Q: One arginine stands out on this target: a long, positively charged loop residue that the starting nanobody meets with both an acid and an aromatic ring. The target is an XRE family transcriptional regulator from Paenibacillaceae, perhaps only one domain of it. Structures and outcomes here are all computed; no binding has been measured.
Target sequence: MAKRRFVTNIQEVRKERGMTQQEVGQGFRKPVDITMISRWERGVVRPTATNLLELARVLKINPAKLHFVEDRQDSL
Starting nanobody: QVQLQESGGGLVQPGGSLRLSCIASGRTFSTELMGWFRQVPGKERTFVSGIVLDDGDTYYVNSVKGRFTISRDRAKNTVYLQMNSLKPEDTAVYYCAAYDSSRGLWYWGQGTQVTVSS

Computed backbone of the complex, before any changes:
């Protein structure tokens, strides 16, 4: 299993909005598969700038409040 | 180290137009996105418009679609926001923003006041 690279709040935001991963992916102007949504939520990969804006639009959140901070491996 | 400087704000009547400018300095090869946010006193900063610098793809919050146009001049490292058909609810401090995708960080300008009032 790929190591987590980023600490992110995207799953928390999605759940606060009551949305499934499928609903988020289908909200994109070019629909995104749930596999990619899962990779972002697990912090395996950071979205591109384009996908960051699409996530924010679909999740109805300020894009500056979506965090993808590099994991320093200090959480146990 | 991106530094952003806004200009072009002011006082305008409803239905009027303004053009905001944002000059970026402090070379950044990983800045993928520039755009505009706005803030009303006592509220958080909200997204208005963005442009992906590589391909020029543009994004707008629904409340400004058809009225605002974002554009860029790569030679001048400048992003513009043309604001037409301004409404009182567009009154806010407008911040230029840049997103550095390699660091996952947003950089902000100092803000420029836009006031739409009769």
């Amino acid at each position: 299993m790929a190591k987590r690279r980023f600490v992110t709040n995207i799953q928390e935001v999605r759940k606060e909005r009551g949305m499934t991963q499928q609903e988020v992916g289908q909200g994109f102007r070019k629909p995104v598969d749930i596999t990619m949504i899962s990779r972002w939520e697990r912090g395996v990969v950071r979205p591109t700038a384009t996908n960051l804006l699409e996530l924010a639009r679909v999740l109805k959140i300020n894009p500056a409040k979506l965090h993808f901070v590099e994991d320093r491996q200090d959480s146990l | 180290q991106v530094q952003l400087q806004e200009s072009g704000g002011g006082l305008v009547q409803p239905g009027g137009s303004l053009r905001l400018s944002c000059i970026a300095s402090g070379r950044t090869f990983s800045t993928e996105l520039m755009g505009w946010f706005r803030q009303v006193p006592g509220k958080e900063r909200t997204f208005v418009s963005g442009i992906v610098l590589d391909d020029g793809d543009t994004y707008y919050v629904n409340s400004v679609k058809g009225r605002f146009t974002i554009s860029r001049d790569r030679a001048k490292n400048t992003v513009y926001l043309q604001m037409n058909s301004l409404k009182p609810e567009d009154t806010a401090v407008y911040y230029c923003a840049a997103y550095d995708s390699s660091r996952g960080l947003w950089y902000w300008g100092q803000g420029t006041q836009v006031t739409v009032s009769s």
Which arginine is it, and what surrounds it?

A: It is the target's R29. In the model, the binder's D57 (CDR2) forms a salt bridge with it, and Y59 (CDR2) hydrogen-bonds to it while also lying against the target's L53 and E54. Nearby, the binder's E32 and L33 (CDR1) meet A49 and L53, and Y99 (CDR3) covers L52. The backbones of S101 and S102 (CDR3) hydrogen-bond to R46. Further along, the binder's F37, F47, W106 and W108 cover a patch around P63 and A64, R45's backbone bonds to N62, and E44 pairs with K65. Numbering runs sequentially along each chain. This start is the first working design.

Q: I wonder if you could help me understand the effect of S102Q, in CDR3, on how well the binder recognises the target.

A: Recognition is predicted to stay essentially the same, so the working design keeps S102. Either residue makes the same backbone hydrogen bond to the target's R46. Since the backbone does the work, the longer polar side chain probably adds little.

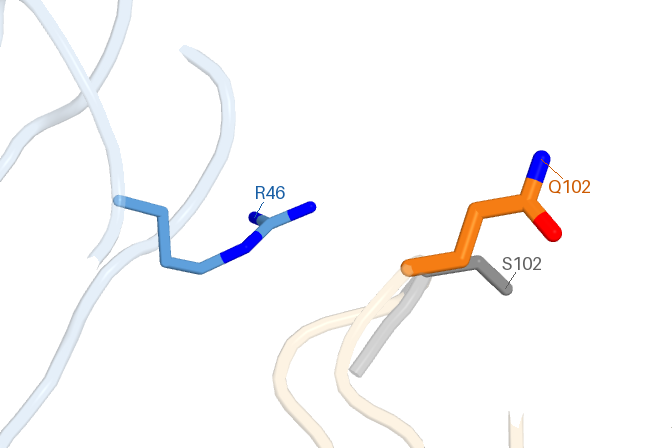
S102Q beside the target's R46, with the old side chain in gray, the new one in orange and target residues in blue. Only one of the repeated predictions is pictured each time, with dashes for its possible hydrogen bonds; the text goes by what most predictions agree on, which may be fewer bonds.

Q: Would swapping the working design for the T31I mutant, changed in CDR1, improve our predicted hit?

A: No, it's a lateral change by prediction, and T31 stays. Neither threonine nor isoleucine has a steady contact with the target, which probably explains why trading a polar side chain for a greasy one matters so little.

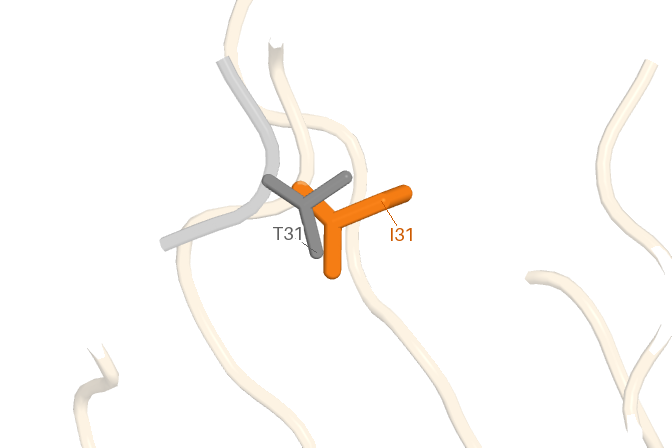
T31I in CDR1, with no target residue close enough to be drawn.

Q: Is E32Q+Y59W+S102Q+G104A, spread over all three CDRs, likely to be harmful to binding?

A: No, it is predicted to be beneficial, and all four swaps enter the working design. Q32 keeps its predecessor's side-chain hydrogen bond to the backbone of A49. W59 still covers R29, L53 and E54, adds T50, and hydrogen-bonds to E54 instead of R29. Q102 keeps the backbone bond to R46, and A104 now rests on R46, which G104 only grazed. The larger aromatic surface at 59 may help, but the four swaps came together, so none can take the credit yet.

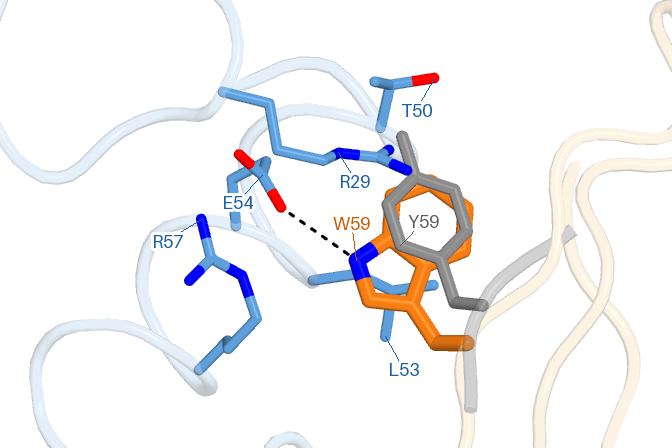
Y59W with the target's R29, T50, L53, E54 and R57.

Q: Could you describe how the Q32K+D57Y+Y99R+S101T mutant fares against the working design?

A: It fares far worse in the predictions, and none of it is kept. The working design has Q32 bonded to the backbone of A49, D57 paired with R29, Y99 against L52 and S101 just brushing R46. The mutant has no reliable predicted placement, so its new contacts can't be read. Losing the acid that faces R29 and putting a charge where Y99 meets greasy L52 are both plausible causes, but the blame can't be divided.

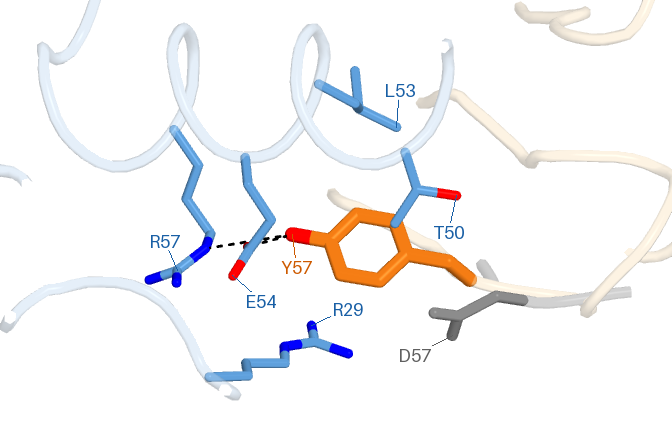
D57Y with the target's R29, T50, L53, E54 and R57.

Q: Statement: L33I+Y99T+R103W+A104S, in CDR1 and CDR3, would impair recognition of the target. True?

A: True, recognition is predicted to be badly impaired, and the working design is unchanged. L33 was covering L53, Y99 was covering L52, A104 sat on R46, and R103 hardly reached R46. The model gives no trustworthy pose for the mutant. Threonine offers L52 much less surface than tyrosine, which may contribute, though four swaps are tangled together.

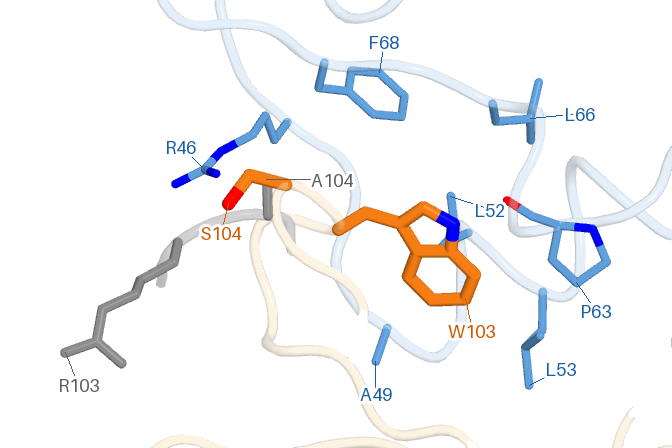
R103W and A104S laid onto the earlier design's pose, near the target's R46, A49, L52, L53, P63, L66 and F68.

Q: I wonder if you could help me understand the effect of T58S, in CDR2, on how well the binder recognises the target.

A: Recognition is predicted to improve, and S58 joins the working design. The contacts don't say why: threonine and serine alike only skim the target's R29.

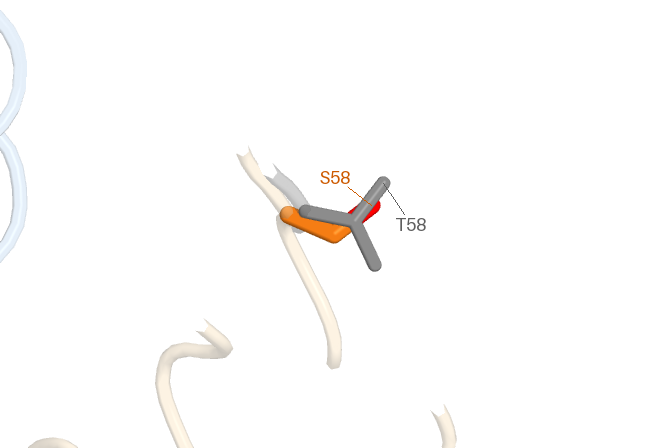
T58S in CDR2, with no target residue close enough to be drawn.

Q: Would swapping the working design for the Y99D mutant, a single change in CDR3, improve our predicted hit?

A: No, it's a severe predicted setback, and Y99 stays. The tyrosine lies against the target's L52, while the mutant has no dependable pose. This time one swap stands alone, so the loss belongs to position 99. A small, negatively charged side chain is probably a poor partner for a greasy leucine.

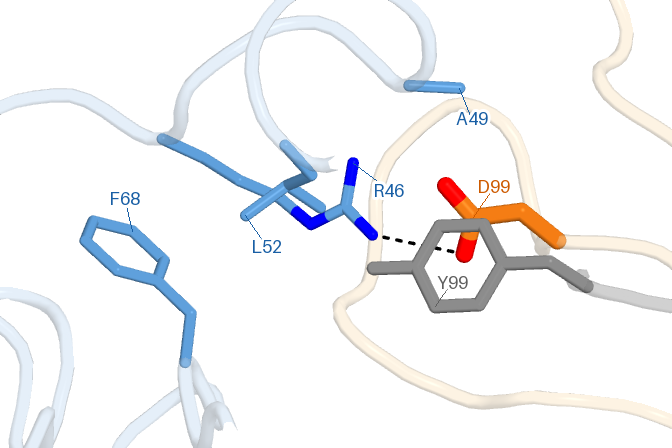
Y99D with the target's R46, A49, L52 and F68.

Q: Is W59Y, in CDR2, likely to be harmful to binding?

A: Yes, it is predicted to be harmful, and W59 stays. Tyrosine still covers R29, L53 and E54 and regains a hydrogen bond to R29, but it gives up T50 and the bond to E54. This isolates position 59: tryptophan's larger aromatic surface seems to suit the spot better.

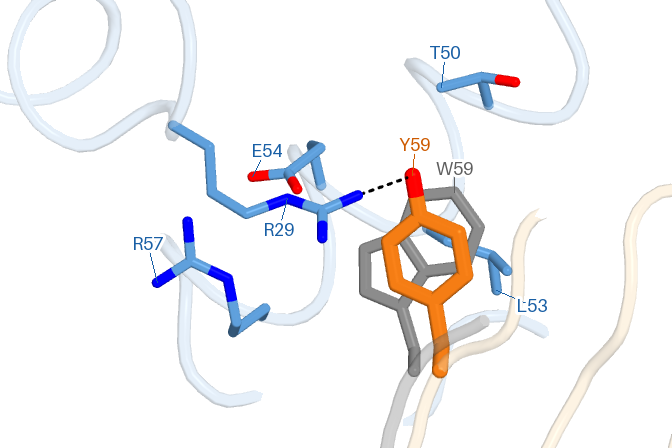
W59Y with the target's R29, T50, L53, E54 and R57.

Q: Could you describe how the G50M mutant, changed in CDR2, fares against the working design?

A: It fares about equally in the predictions, so G50 stays. Methionine covers L53, which glycine merely grazes, and Q32 and Y99 both gain contact with A49. However, the binder's F47 lets go of L53. The gains and the loss may roughly cancel.

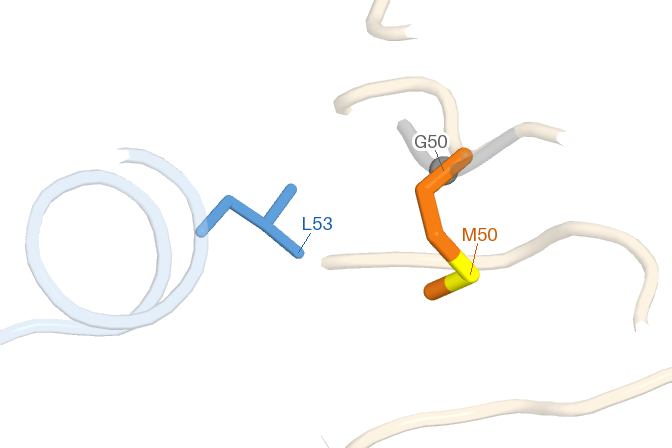
G50M with the target's L53.

Q: Statement: G50D+V52F+D57S+Q102L, in CDR2 and CDR3, would impair recognition of the target. True?

A: True, recognition is predicted to be badly impaired, and nothing is carried forward. In the working design, D57 pairs with R29, Q102's backbone bonds to R46, and G50 and V52 lightly touch L53 and T50. The mutant's pose is too uncertain to interpret. Serine can't replace the charge that D57 offers R29, a likely but unproven part of the loss.

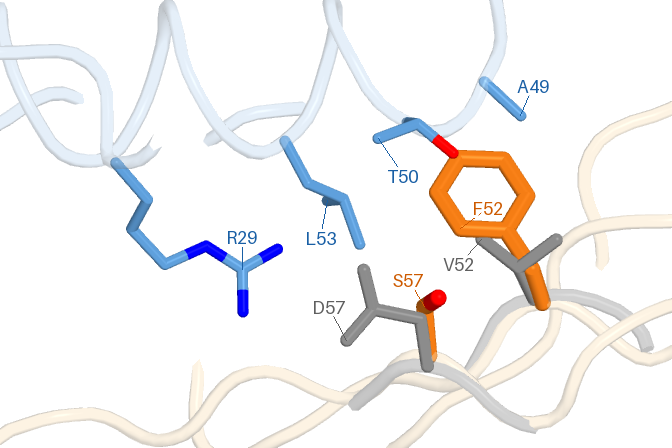
V52F and D57S laid onto the earlier design's pose, near the target's R29, A49, T50 and L53.

Q: I wonder if you could help me understand the effect of L33G, in CDR1, on how well the binder recognises the target.

A: Recognition is predicted to improve, and G33 enters the working design. L33 covered A49 and L53, whereas glycine only brushes A49. In return, the binder's V52 settles against A49 and T50, and W59 reaches R57. Removing the bulky side chain probably makes room for these neighbours.

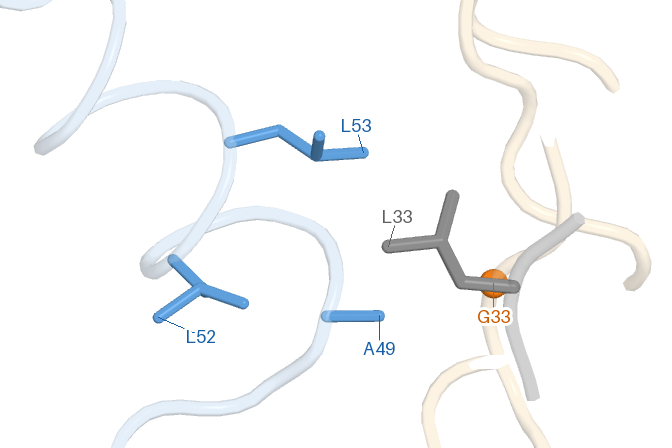
L33G with the target's A49, L52 and L53.

Q: Would swapping the working design for the S58T mutant, which restores the original CDR2 residue, improve our predicted hit?

A: No, it's a lateral change by prediction, and S58 stays. T58 gains a backbone hydrogen bond to R29 where serine only skims it, yet the ranking hardly moves. The earlier advantage of serine over threonine doesn't show up in this newer design, so it deserves caution.

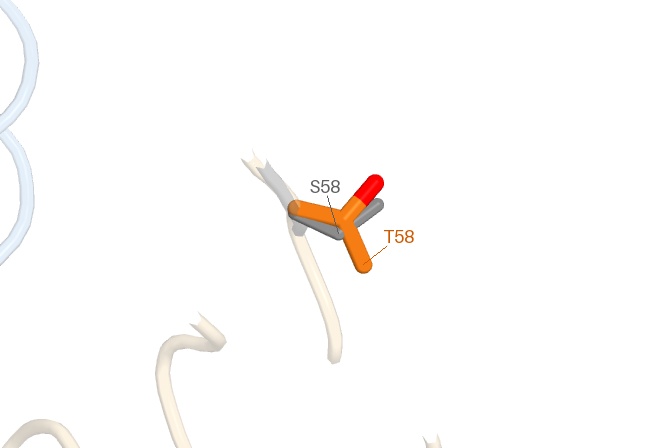
S58T in CDR2, with no target residue close enough to be drawn.

Q: Is V52I, in CDR2, likely to be harmful to binding?

A: No, it is predicted to be neutral, and V52 stays. Both side chains rest on the target's A49 and T50. They are similar in size and equally greasy, which probably accounts for the tie.

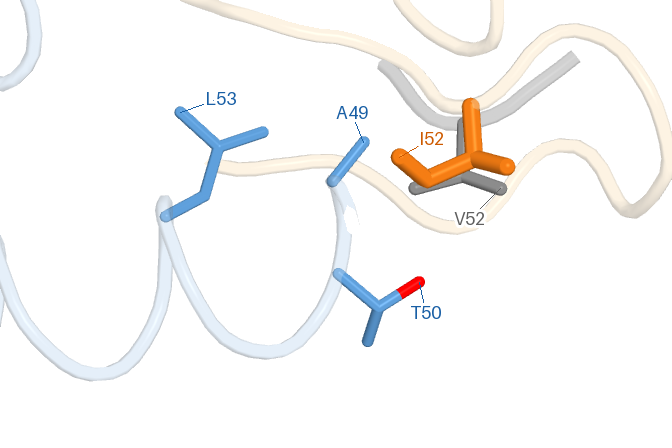
V52I with the target's A49, T50 and L53.

Q: Could you describe how the G33I mutant, changed in CDR1, fares against the working design?

A: It fares far worse in the predictions, so G33 stays. Isoleucine does cover A49 and L53, and A104 touches R46, but V52 loses both A49 and T50, and F47 loses L53. Bulk at 33 probably crowds out better-placed neighbours.

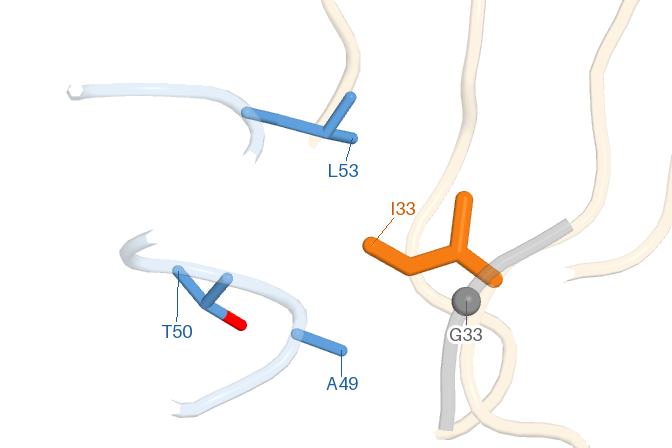
G33I with the target's A49, T50 and L53.

Q: Statement: G33S+V52L+D57H+S101N, across the three CDRs, would impair recognition of the target. True?

A: True, recognition is predicted to be badly impaired, and none of the swaps is kept. The working design has V52 on A49 and T50, D57 paired with R29, and G33 and S101 making only light contacts. The mutant's placement can't be trusted. Histidine lacks aspartate's negative charge, which may hurt next to R29, but no single swap can be blamed.

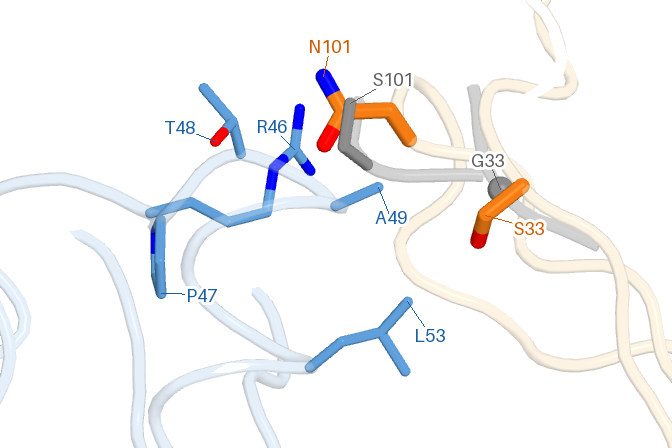
G33S and S101N with the target's R46, P47, T48, A49 and L53.

Q: I wonder if you could help me understand the effect of S58A, in CDR2, on how well the binder recognises the target.

A: Recognition is predicted to stay essentially the same, and S58 stays. Serine and alanine both just skim R29, so the hydroxyl probably contributes little.

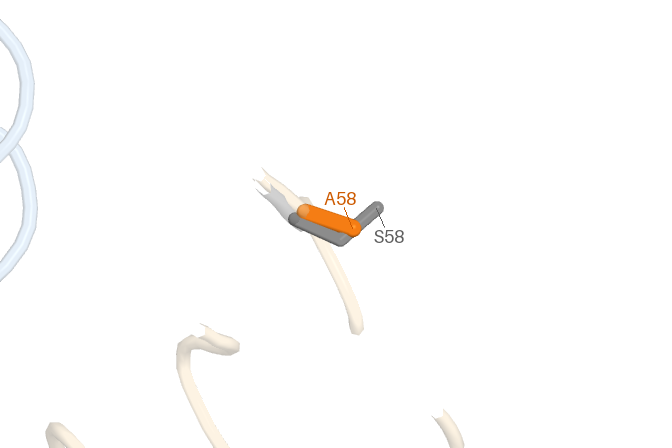
S58A in CDR2, with no target residue close enough to be drawn.

Q: Would swapping the working design for the G33V+D57N+S58K+A104R mutant improve our predicted hit?

A: No, it's a severe predicted setback, and the working design stands. R104 gains a salt bridge with the target's E70 and touches F6 and F68, but it also sits near R46, a like charge. N57 loses the salt bridge to R29, and K58 only skims that arginine. V33 covers A49 and L53 while V52 loses A49 and T50, and F47 loses L53, much as with G33I. Those losses probably outweigh the new pairing, though their shares can't be separated.

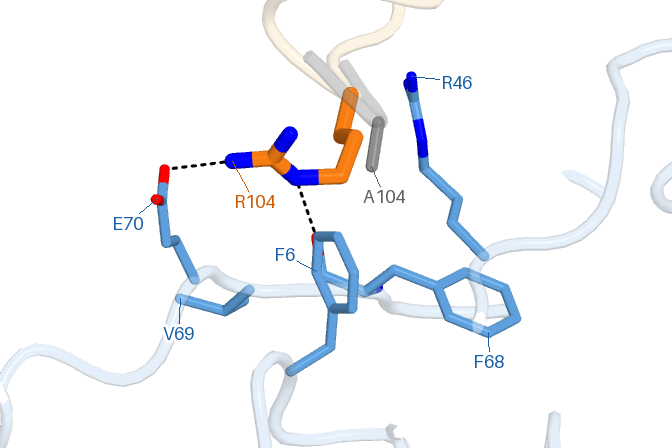
A104R with the target's F6, R46, F68, V69 and E70.

Q: Is W59Y, tried again now that the working design carries G33, likely to be harmful to binding?

A: Yes, it is predicted to be very harmful, and W59 stays. Tyrosine keeps R29, L53 and the hydrogen bond to E54, but loses T50 and R57, and V52 loses A49. The smaller aromatic ring probably covers too little here.

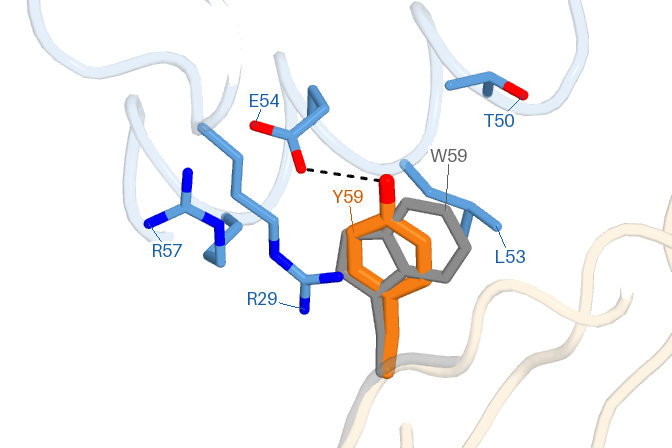
W59Y with the target's R29, T50, L53, E54 and R57.

Q: So which design finishes on top, and how does it compare with the start?

A: The last working design does, carrying E32Q, L33G, T58S, Y59W, S102Q and G104A. It is predicted to bind far better than the start.
Final nanobody: QVQLQESGGGLVQPGGSLRLSCIASGRTFSTQGMGWFRQVPGKERTFVSGIVLDDGDSWYVNSVKGRFTISRDRAKNTVYLQMNSLKPEDTAVYYCAAYDSQRALWYWGQGTQVTVSS

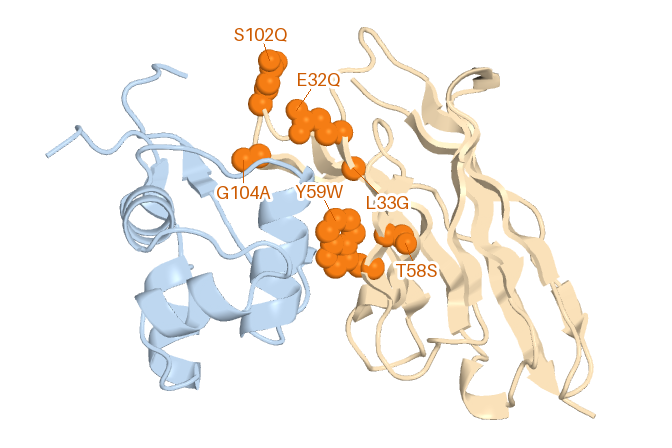
The whole final complex, with the target in pale blue, the binder in pale orange and the side chains that differ from the start as orange spheres.

Q: What does this target want from a binder?

A: The predictions favor a broad aromatic at binder position 59, where tryptophan beat tyrosine twice over R29, T50, L53, E54 and R57. They favor glycine at 33: isoleucine alone was far worse, and valine and serine failed in company. At 52, valine or isoleucine suits A49 and T50, while leucine and phenylalanine appeared only in failed groups.

Keep tyrosine at 99 against L52. Aspartate there was ruinous alone, and arginine and threonine sank with other swaps. Keep aspartate at 57 to pair with R29; every group that replaced it failed, though it was never tested alone. At 32, a side chain that can hydrogen-bond to A49's backbone fits, as glutamine does; lysine is doubtful.

Position 102 works mainly through its backbone, and 58 tolerates serine, threonine or alanine. At 104, small alanine sits well, while arginine risks crowding R46 with like charge. The framework contacts around N62, P63, A64 and K65 were never varied, so keeping them is the cautious choice.